Minibinder variants against DNA polymerase III PolC

The target is PolC-type DNA polymerase III from Bacillaceae.

Target sequence: MKNFVAFDFETANISRTSVCSIGMVFVENNKVKETVYELINPEGYFDPRNTAIHGITEEDVVNAPTFDVFYEGVKDKLDNQLMVAHFLPFDGYVLRDSLTRYGLTPVSKQLMCSCQLSKKLLPDLPSHSLKTMSRYFGIQLDQHHHALDDARACAEIFIQLTELGRIEDAKTLASVTGIRVGELTANSFRTSRVGKKSGVKRNMEVKRARM

Starting binder: MIITENDLKFLDIMIAELKKIIKEVPPDKVSLELADKFISLHEKKAKELGVSDEMQFNVAYFLRQFAQKNGQFRMGNYLKDFAEDFVIEKLEGN

Folding the sequences together gives this model.
């Protein structure tokens, strides 16, 4: 798994379709080859609480492209790629929902979560956040909640994790960790997850106890 | 996705509760019991306000980011696990 695209989104509000910045880091043979950073006009409301996290305001994006304009410019580089996010359940859904919002049809992509992988390979750490994993591997993270800096840290963490676990491909990933890669296609979406078929989930409860 | 007034009220309530934890509890002292109490409140308030499952996930993810930004790493981990479980239930046709 030495060829992949790490990605990160920031959103203007609590809607998954409100992307206001995108960072992408293209990795070939475990080396960064290209980086992309764009501010995105979400065509919508900016919540001050989101701005307090990432520092992006409506004024910053007034002349930025919309998500569809950005995507059309990069989509050929994303075709048939492994795409990696540090918290895939969010960024994977943001990607899918943003494509749907603009009537865009994705070409098949594989999906992985560097946070999920870190929990499997390094279970004894107190946290697997981007900040903790960056500190653990000695990776510089200058502007946490900056989409490119976060995507770069994600890429470097994933490189370190696949080297640590000697994970060469999806087969090795599954045998070492039990993780199955996710996917995004024209007609399906599935995040990466530990080795159960969907039918088993219908018969199994979430293990989380609640009062 | 349409954000309702009740969605924003829900976010306000949960941010206020999380701010109390940030102020009053050292990050390494956040217990599973405290986290479960917070998550139970999240579920209760979402039900009371009629907040959709998808928006409950979005708010849980935001609360995770807010906890992490404020150095509350254990609470952030609990909120991440909660958000993951919520997504799994939605994705699997729940």
């Amino acid at each position: 798994m030495k060829n992949f695209v790490a990605f990160d989104f920031e959103t203007a509000n609590i809607s998954r379709t409100s992307v206001c910045s995108i960072g992408m880091v293209f990795v070939e043979n475990n080396k960064v080859k290209e980086t992309v950073y764009e501010l995105i006009n979400p065509e919508g409301y900016f919540d001050p609480r989101n701005t307090a996290i990432h520092g992006i305001t409506e004024e910053d994006v007034v002349n930025a492209p919309t998500f569809d304009v950005f995507y059309e410019g990069v989509k050929d580089k994303l075709d048939n790629q492994l795409m990696v996010a540090h918290f895939l359940p969010f960024d994977g859904y943001v990607l899918r929902d943003s494509l749907t919002r603009y009537g865009l049809t994705p070409v098949s992509k594989q999906l992985m979560c560097s946070c999920q992988l870190s929990k499997k390979l390094l279970p004894d750490l107190p946290s697997h956040s981007l900040k903790t994993m960056s500190r653990y591997f000695g990776i510089q993270l200058d502007q946490h909640h900056h989409a490119l800096d976060d995507a770069r840290a994600c890429a470097e963490i994933f490189i370190q994790l696949t080297e640590l676990g000697r994970i060469e491909d999806a087969k090795t990933l599954a045998s070492v960790t039990g993780i199955r890669v996710g996917e995004l296609t024209a007609n399906s979406f599935r995040t990466s997850r530990v080795g159960k078929k969907s039918g088993v989930k219908r018969n199994m409860e979430v293990k989380r106890a609640r009062m | 996705m349409i954000i309702t007034e009740n969605d924003l009220k829900f976010l306000d309530i949960m941010i206020a509760e999380l701010k109390k934890i940030i102020k009053e509890v050292p990050p390494d002292k956040v217990s599973l019991e405290l986290a479960d109490k917070f998550i139970s409140l999240h579920e209760k308030k979402a039900k009371e306000l009629g907040v959709s499952d998808e928006m409950q996930f979005n708010v849980a993810y935001f609360l995770r980011q807010f906890a992490q930004k404020n150095g509350q790493f254990r609470m952030g981990n609990y909120l991440k696990d909660f958000a993951e479980d919520f997504v799994i239930e939605k994705l699997e046709g729940n």

Every structure and outcome described here is a prediction, and none rests on a binding measurement.

Round 1. With Phe57Trp and Glu84Val in the binder, predicted affinity falls. On helix 3, Trp57 keeps the contacts with target Pro89 and Phe90 and also reaches Arg16. On helix 4, Val84 lies against target Phe87, as the glutamate does. These contacts do not explain the decline. The starting binder remains the working design.

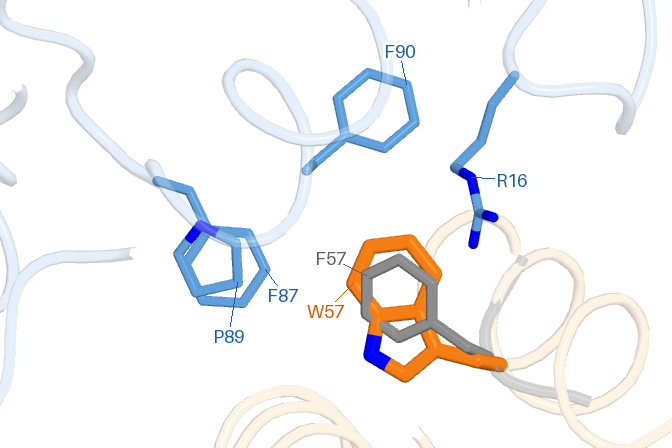
Phe57Trp, with the old side chain in gray, the new one in orange, and target Arg16, Phe87, Pro89 and Phe90 in blue. In every panel, a dashed line is a polar contact in that particular model; the description keeps to bonds found in a majority of the models.

Round 2. Phe57Gln, Lys69Phe and Ile88Ser have a strongly negative predicted effect. The variant cannot be placed reliably, so its contacts are unknown. It gives up a ring that rests on target Pro89 and Phe90 and a lysine that hydrogen-bonds to the backbone of target Ile53. Either loss could matter, while Ile88 has no consistent partner at this stage.

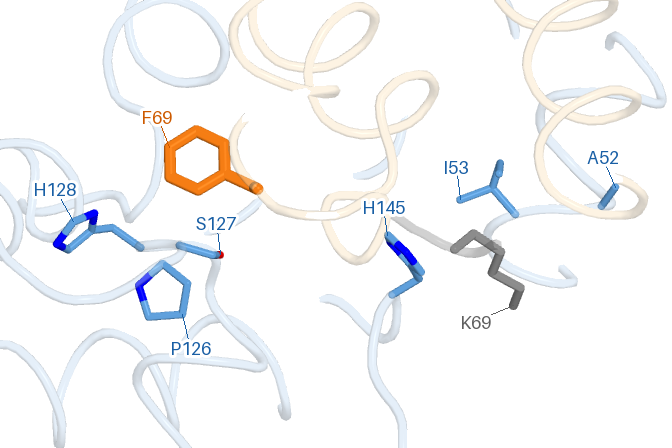
Lys69Phe, overlaid on the earlier design's pose, near target Ala52, Ile53, His128 and His145.

Round 3. The combination of Phe57Ile and Ile88Asp underperforms in silico. Ile57 loses hold of target Pro89 and Phe90, suggesting that a shorter, branched side chain cannot cover this patch as a ring does. Asp88 only grazes target Arg193, and a new hydrogen bond from binder Asn94 to that arginine apparently does not compensate.

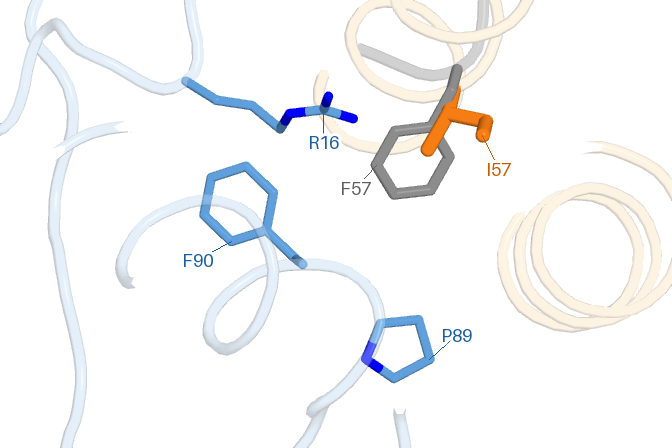
Phe57Ile beside target Arg16, Pro89 and Phe90.

Round 4. Arg64Leu and Phe82Asp are predicted to impair binding severely, and no dependable binding arrangement emerges. In the working design, Arg64 on helix 3 leans on target Phe87, while Phe82 on helix 4 just brushes target Arg208. Removing arginine from an aromatic face may be costly, as may putting a charge where a ring could support the binder's fold.

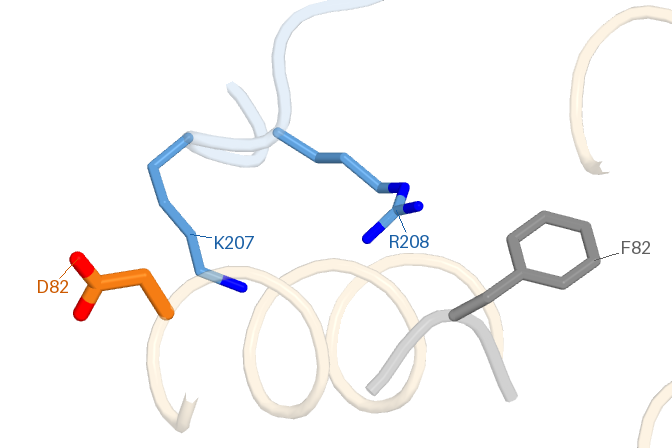
Phe82Asp, superimposed on the earlier design's pose, with target Lys207 and Arg208.

Round 5. After Leu11Asp, Met55Tyr and Ile88Tyr, predicted affinity falls sharply. Locally the changes look reasonable: Asp11 on helix 1 trades packing for a salt bridge with target Arg49, Tyr55 stays on target Ile14, and Tyr88 hydrogen-bonds to target Gln116 and the Ser192 backbone. However, binder Ile3 leaves target Asn13 and Ile14, and binder Arg64 leaves target Phe87. The new polar contacts may not repay the lost packing.

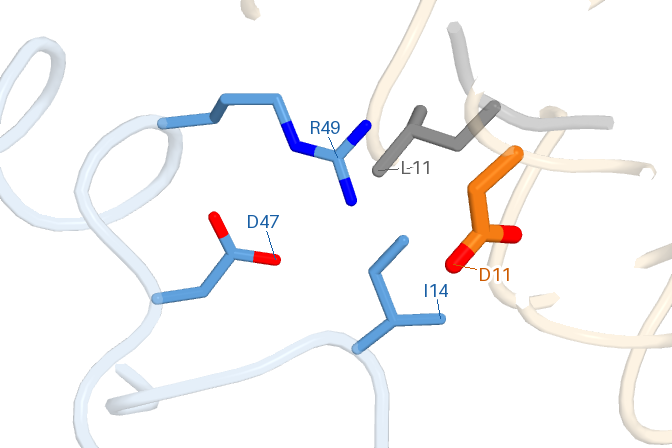
Leu11Asp with target Ile14, Asp47 and Arg49.

Round 6. A variant carrying Phe62Asp and Glu84Asp is predicted to bind far worse. Phe62 on helix 3 covers target Arg49, Asn50 and Ile53, whereas the small, charged aspartate meets only Ile14. Asp84 comes off target Phe87 and scarcely reaches Pro89. Binder Lys69 also loses its bond to target Ile53, so the loss of contact probably matters at several points.

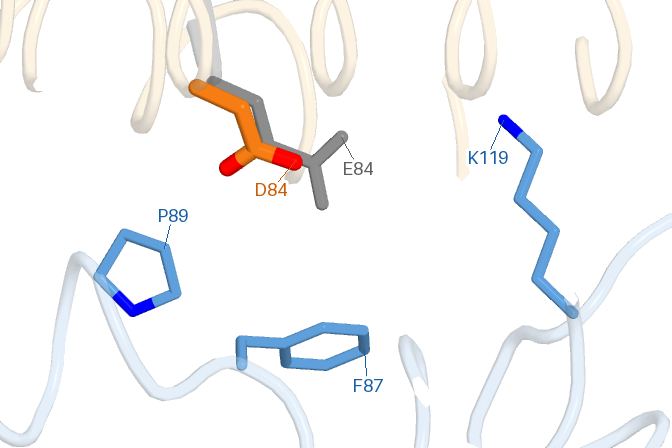
Glu84Asp near target Phe87, Pro89 and Lys119.

Round 7. Met1Gln and Asn58Met are predicted to improve binding. At the N-terminus, Gln1 gives up contact with target Ser15. On helix 3, Met58 forfeits a hydrogen bond to the target Ile14 backbone but keeps packing against Ile14 and Arg16 and adds Phe90. This extra nonpolar contact may offset both that bond and a lost salt bridge from binder Glu54 to target Arg16, though neither change is tested alone. Both enter the working design.

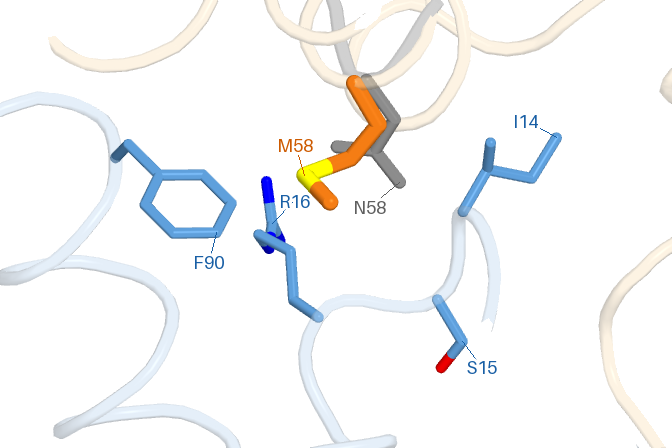
Asn58Met among target Ile14, Ser15, Arg16 and Phe90.

Round 8. For Lys69Phe with Lys80Trp, the predicted effect is strongly negative. The binder shifts: Phe69 meets target Arg16 instead of Ile53, Trp80 loses target Phe87 and Cys115, and binder Val87 and Leu91 come away from target Tyr93. Phenylalanine cannot supply the hydrogen bond of Lys69, and the two bulky rings may fit poorly in the previous orientation.

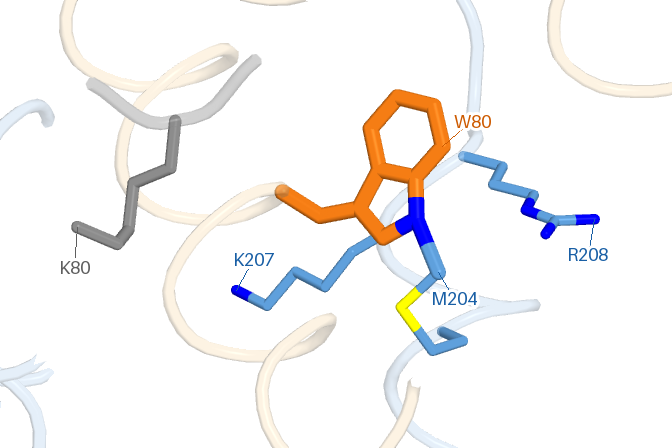
Lys80Trp, with the old binder laid onto the new pose, near target Met204, Lys207 and Arg208.

Round 9. With Ile3Val and Lys37Met, the binder underperforms in silico. In the N-terminal loop, valine is one carbon smaller and retains target Ile14 and Ser15 but not Asn13. Position 37 on helix 2 has no lasting target contact either way, so the trimmed packing is the likelier, though unproven, cause.

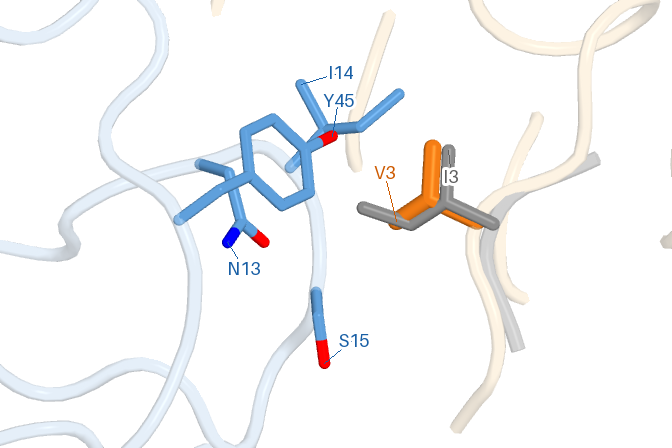
Ile3Val alongside target Asn13, Ile14, Ser15 and Tyr45.

Round 10. Asp28Glu, Glu54Asp and Lys80Ser go in together, and predicted affinity rises. Asp54 on helix 3 forms a salt bridge with target Arg16, where the glutamate only packs. Ser80 on helix 4 sheds most contact with target Phe87 and Cys115, but removes a positive charge next to target Lys119. Nearby, binder Ala83 settles on Phe87 and binder Glu84 bonds to target Gln116, while loop residue 28 stays out of the interface. Better charge matching plausibly explains the gain, and all three changes are kept.

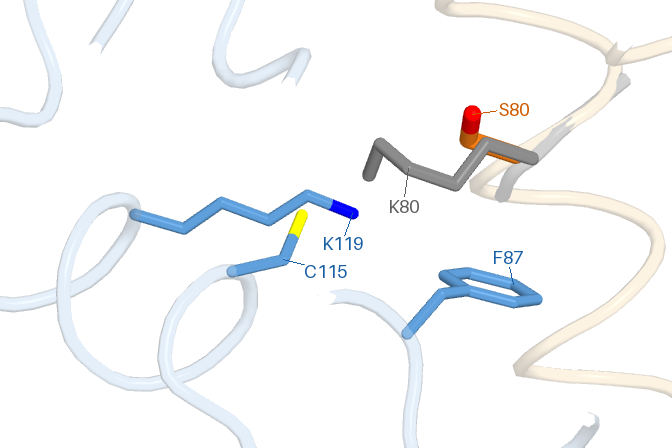
Lys80Ser with target Phe87, Cys115 and Lys119.

Round 11. Lys69Leu plus Glu92Ser is predicted to impair binding greatly. Leu69 still touches target Ile53 but cannot hydrogen-bond to its backbone. Near the end of helix 4, Ser92 loses the glutamate's packing and hydrogen bonds with target Tyr93 and Thr191. The binder moves, perhaps because two polar anchors disappear at once.

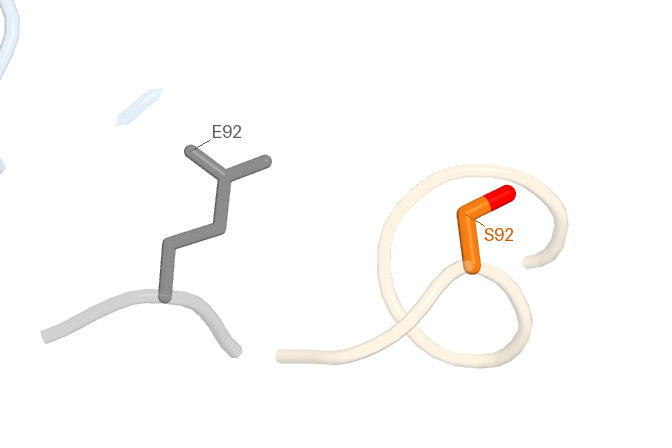
Glu92Ser, with the old binder laid onto the new pose and no target residue near enough to draw.

Round 12. Gln1Leu and Val87Met leave predicted affinity essentially unchanged. Leu1 finds no stable partner, replacing a glutamine with only marginal contacts. Met87 on helix 4 adds target Thr191 to Pro89 and Tyr93, while binder Glu92 loses its hydrogen bond to that tyrosine. Gains and losses may cancel, and neither change is kept.

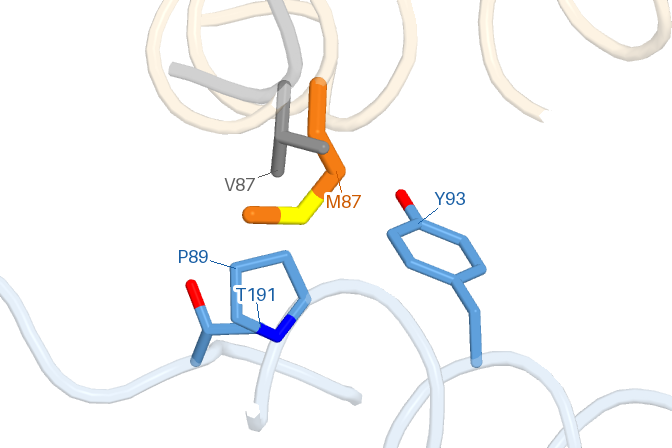
Val87Met beside target Pro89, Tyr93 and Thr191.

Round 13. Met58Val and Lys69Trp give a design predicted to bind worse. Val58 touches target Ile14 and Arg16 but offers neither methionine's reach to Phe90 nor asparagine's hydrogen bond. Trp69 abandons target Ile53 for His145. Either change could be responsible.

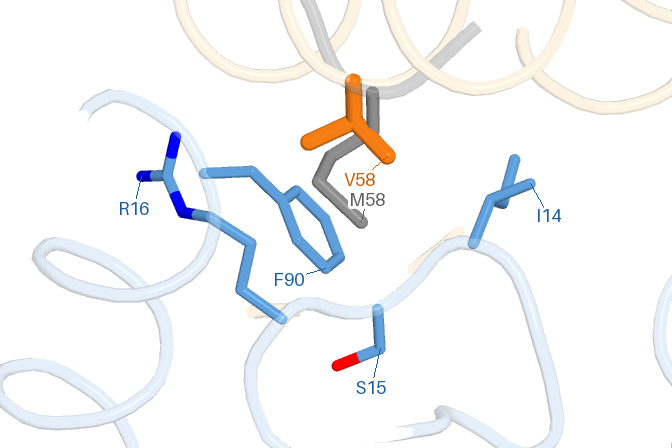
Met58Val with target Ile14, Ser15, Arg16 and Phe90.

Round 14. Met58Asn with Val87Ala outperforms the working design in silico. Asn58, the starting residue, gives up target Phe90 but hydrogen-bonds to Arg16 and the Ile14 backbone. Ala87 only skims target Pro89 and Tyr93, and binder Gln1 gains a bond to target Asp97. Since the opposite change at 58 accompanies a gain in round 7, the partner changes or the surroundings may decide the result. Both changes are carried forward.

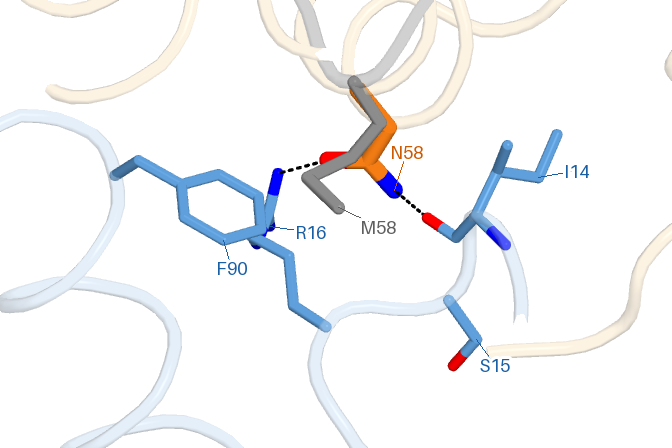
Met58Asn among target Ile14, Ser15, Arg16 and Phe90.

Round 15. Leu8Ile and Glu43Tyr have a roughly neutral predicted effect. Either residue at position 8 on helix 1 lies at the fringe of target Tyr45, Asp47 and Arg49. Tyr43 on helix 2 drops a salt bridge to target Arg208, possibly tolerated because binder Asp36 also pairs with that arginine. The working design stays as it is.

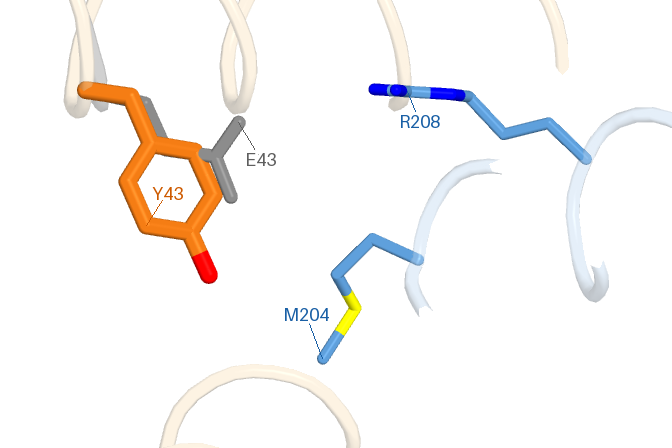
Glu43Tyr near target Met204 and Arg208.

The best design comes from round 14 and is predicted to bind far better than the start, with a confidently modelled interface. Its net changes are Met1Gln, Asp28Glu, Glu54Asp, Lys80Ser and Val87Ala.

Final binder: QIITENDLKFLDIMIAELKKIIKEVPPEKVSLELADKFISLHEKKAKELGVSDDMQFNVAYFLRQFAQKNGQFRMGNYLSDFAEDFAIEKLEGN

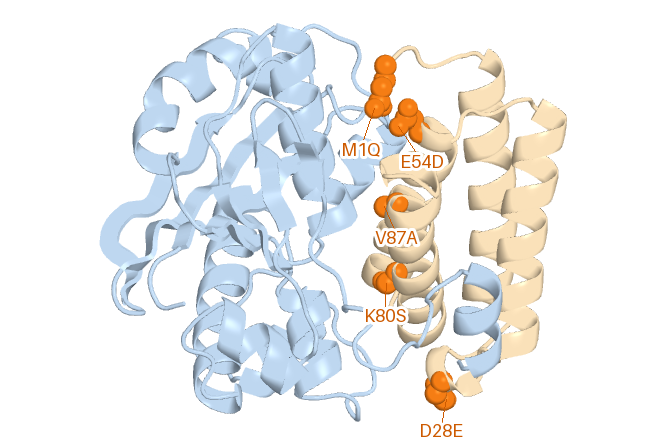
The final complex, with the target in pale blue, the binder in pale orange and side chains that differ from the start as orange spheres.

Because every round combines changes, preferences at single positions are inferences. The predictions favor an interface carried by binder helices 3 and 4, with aromatic residues at its center: Phe57 on target Pro89 and Phe90, Tyr61 on target Phe87 and Phe90, and Phe62 on target Arg49, Asn50 and Ile53. Against the target loop from Asn13 to Arg16, they favor binder Ile3 and a residue at 58 that either hydrogen-bonds, like asparagine, or reaches target Phe90, like methionine.

Around this center, the predictions favor acidic binder residues at 12, 36, 54, 81, 85 and 92, facing the target's arginines and lysines, and they accommodate small, uncharged side chains at 80 and 87. They argue against a positive charge beside target Lys119, against losing the binder's rings at 57 and 62, and against hydrophobic replacements for its Lys69. Variants that alter binder Leu11, Met55, Arg64, Phe82 or Ile88 also underperform in silico, even when new contacts appear.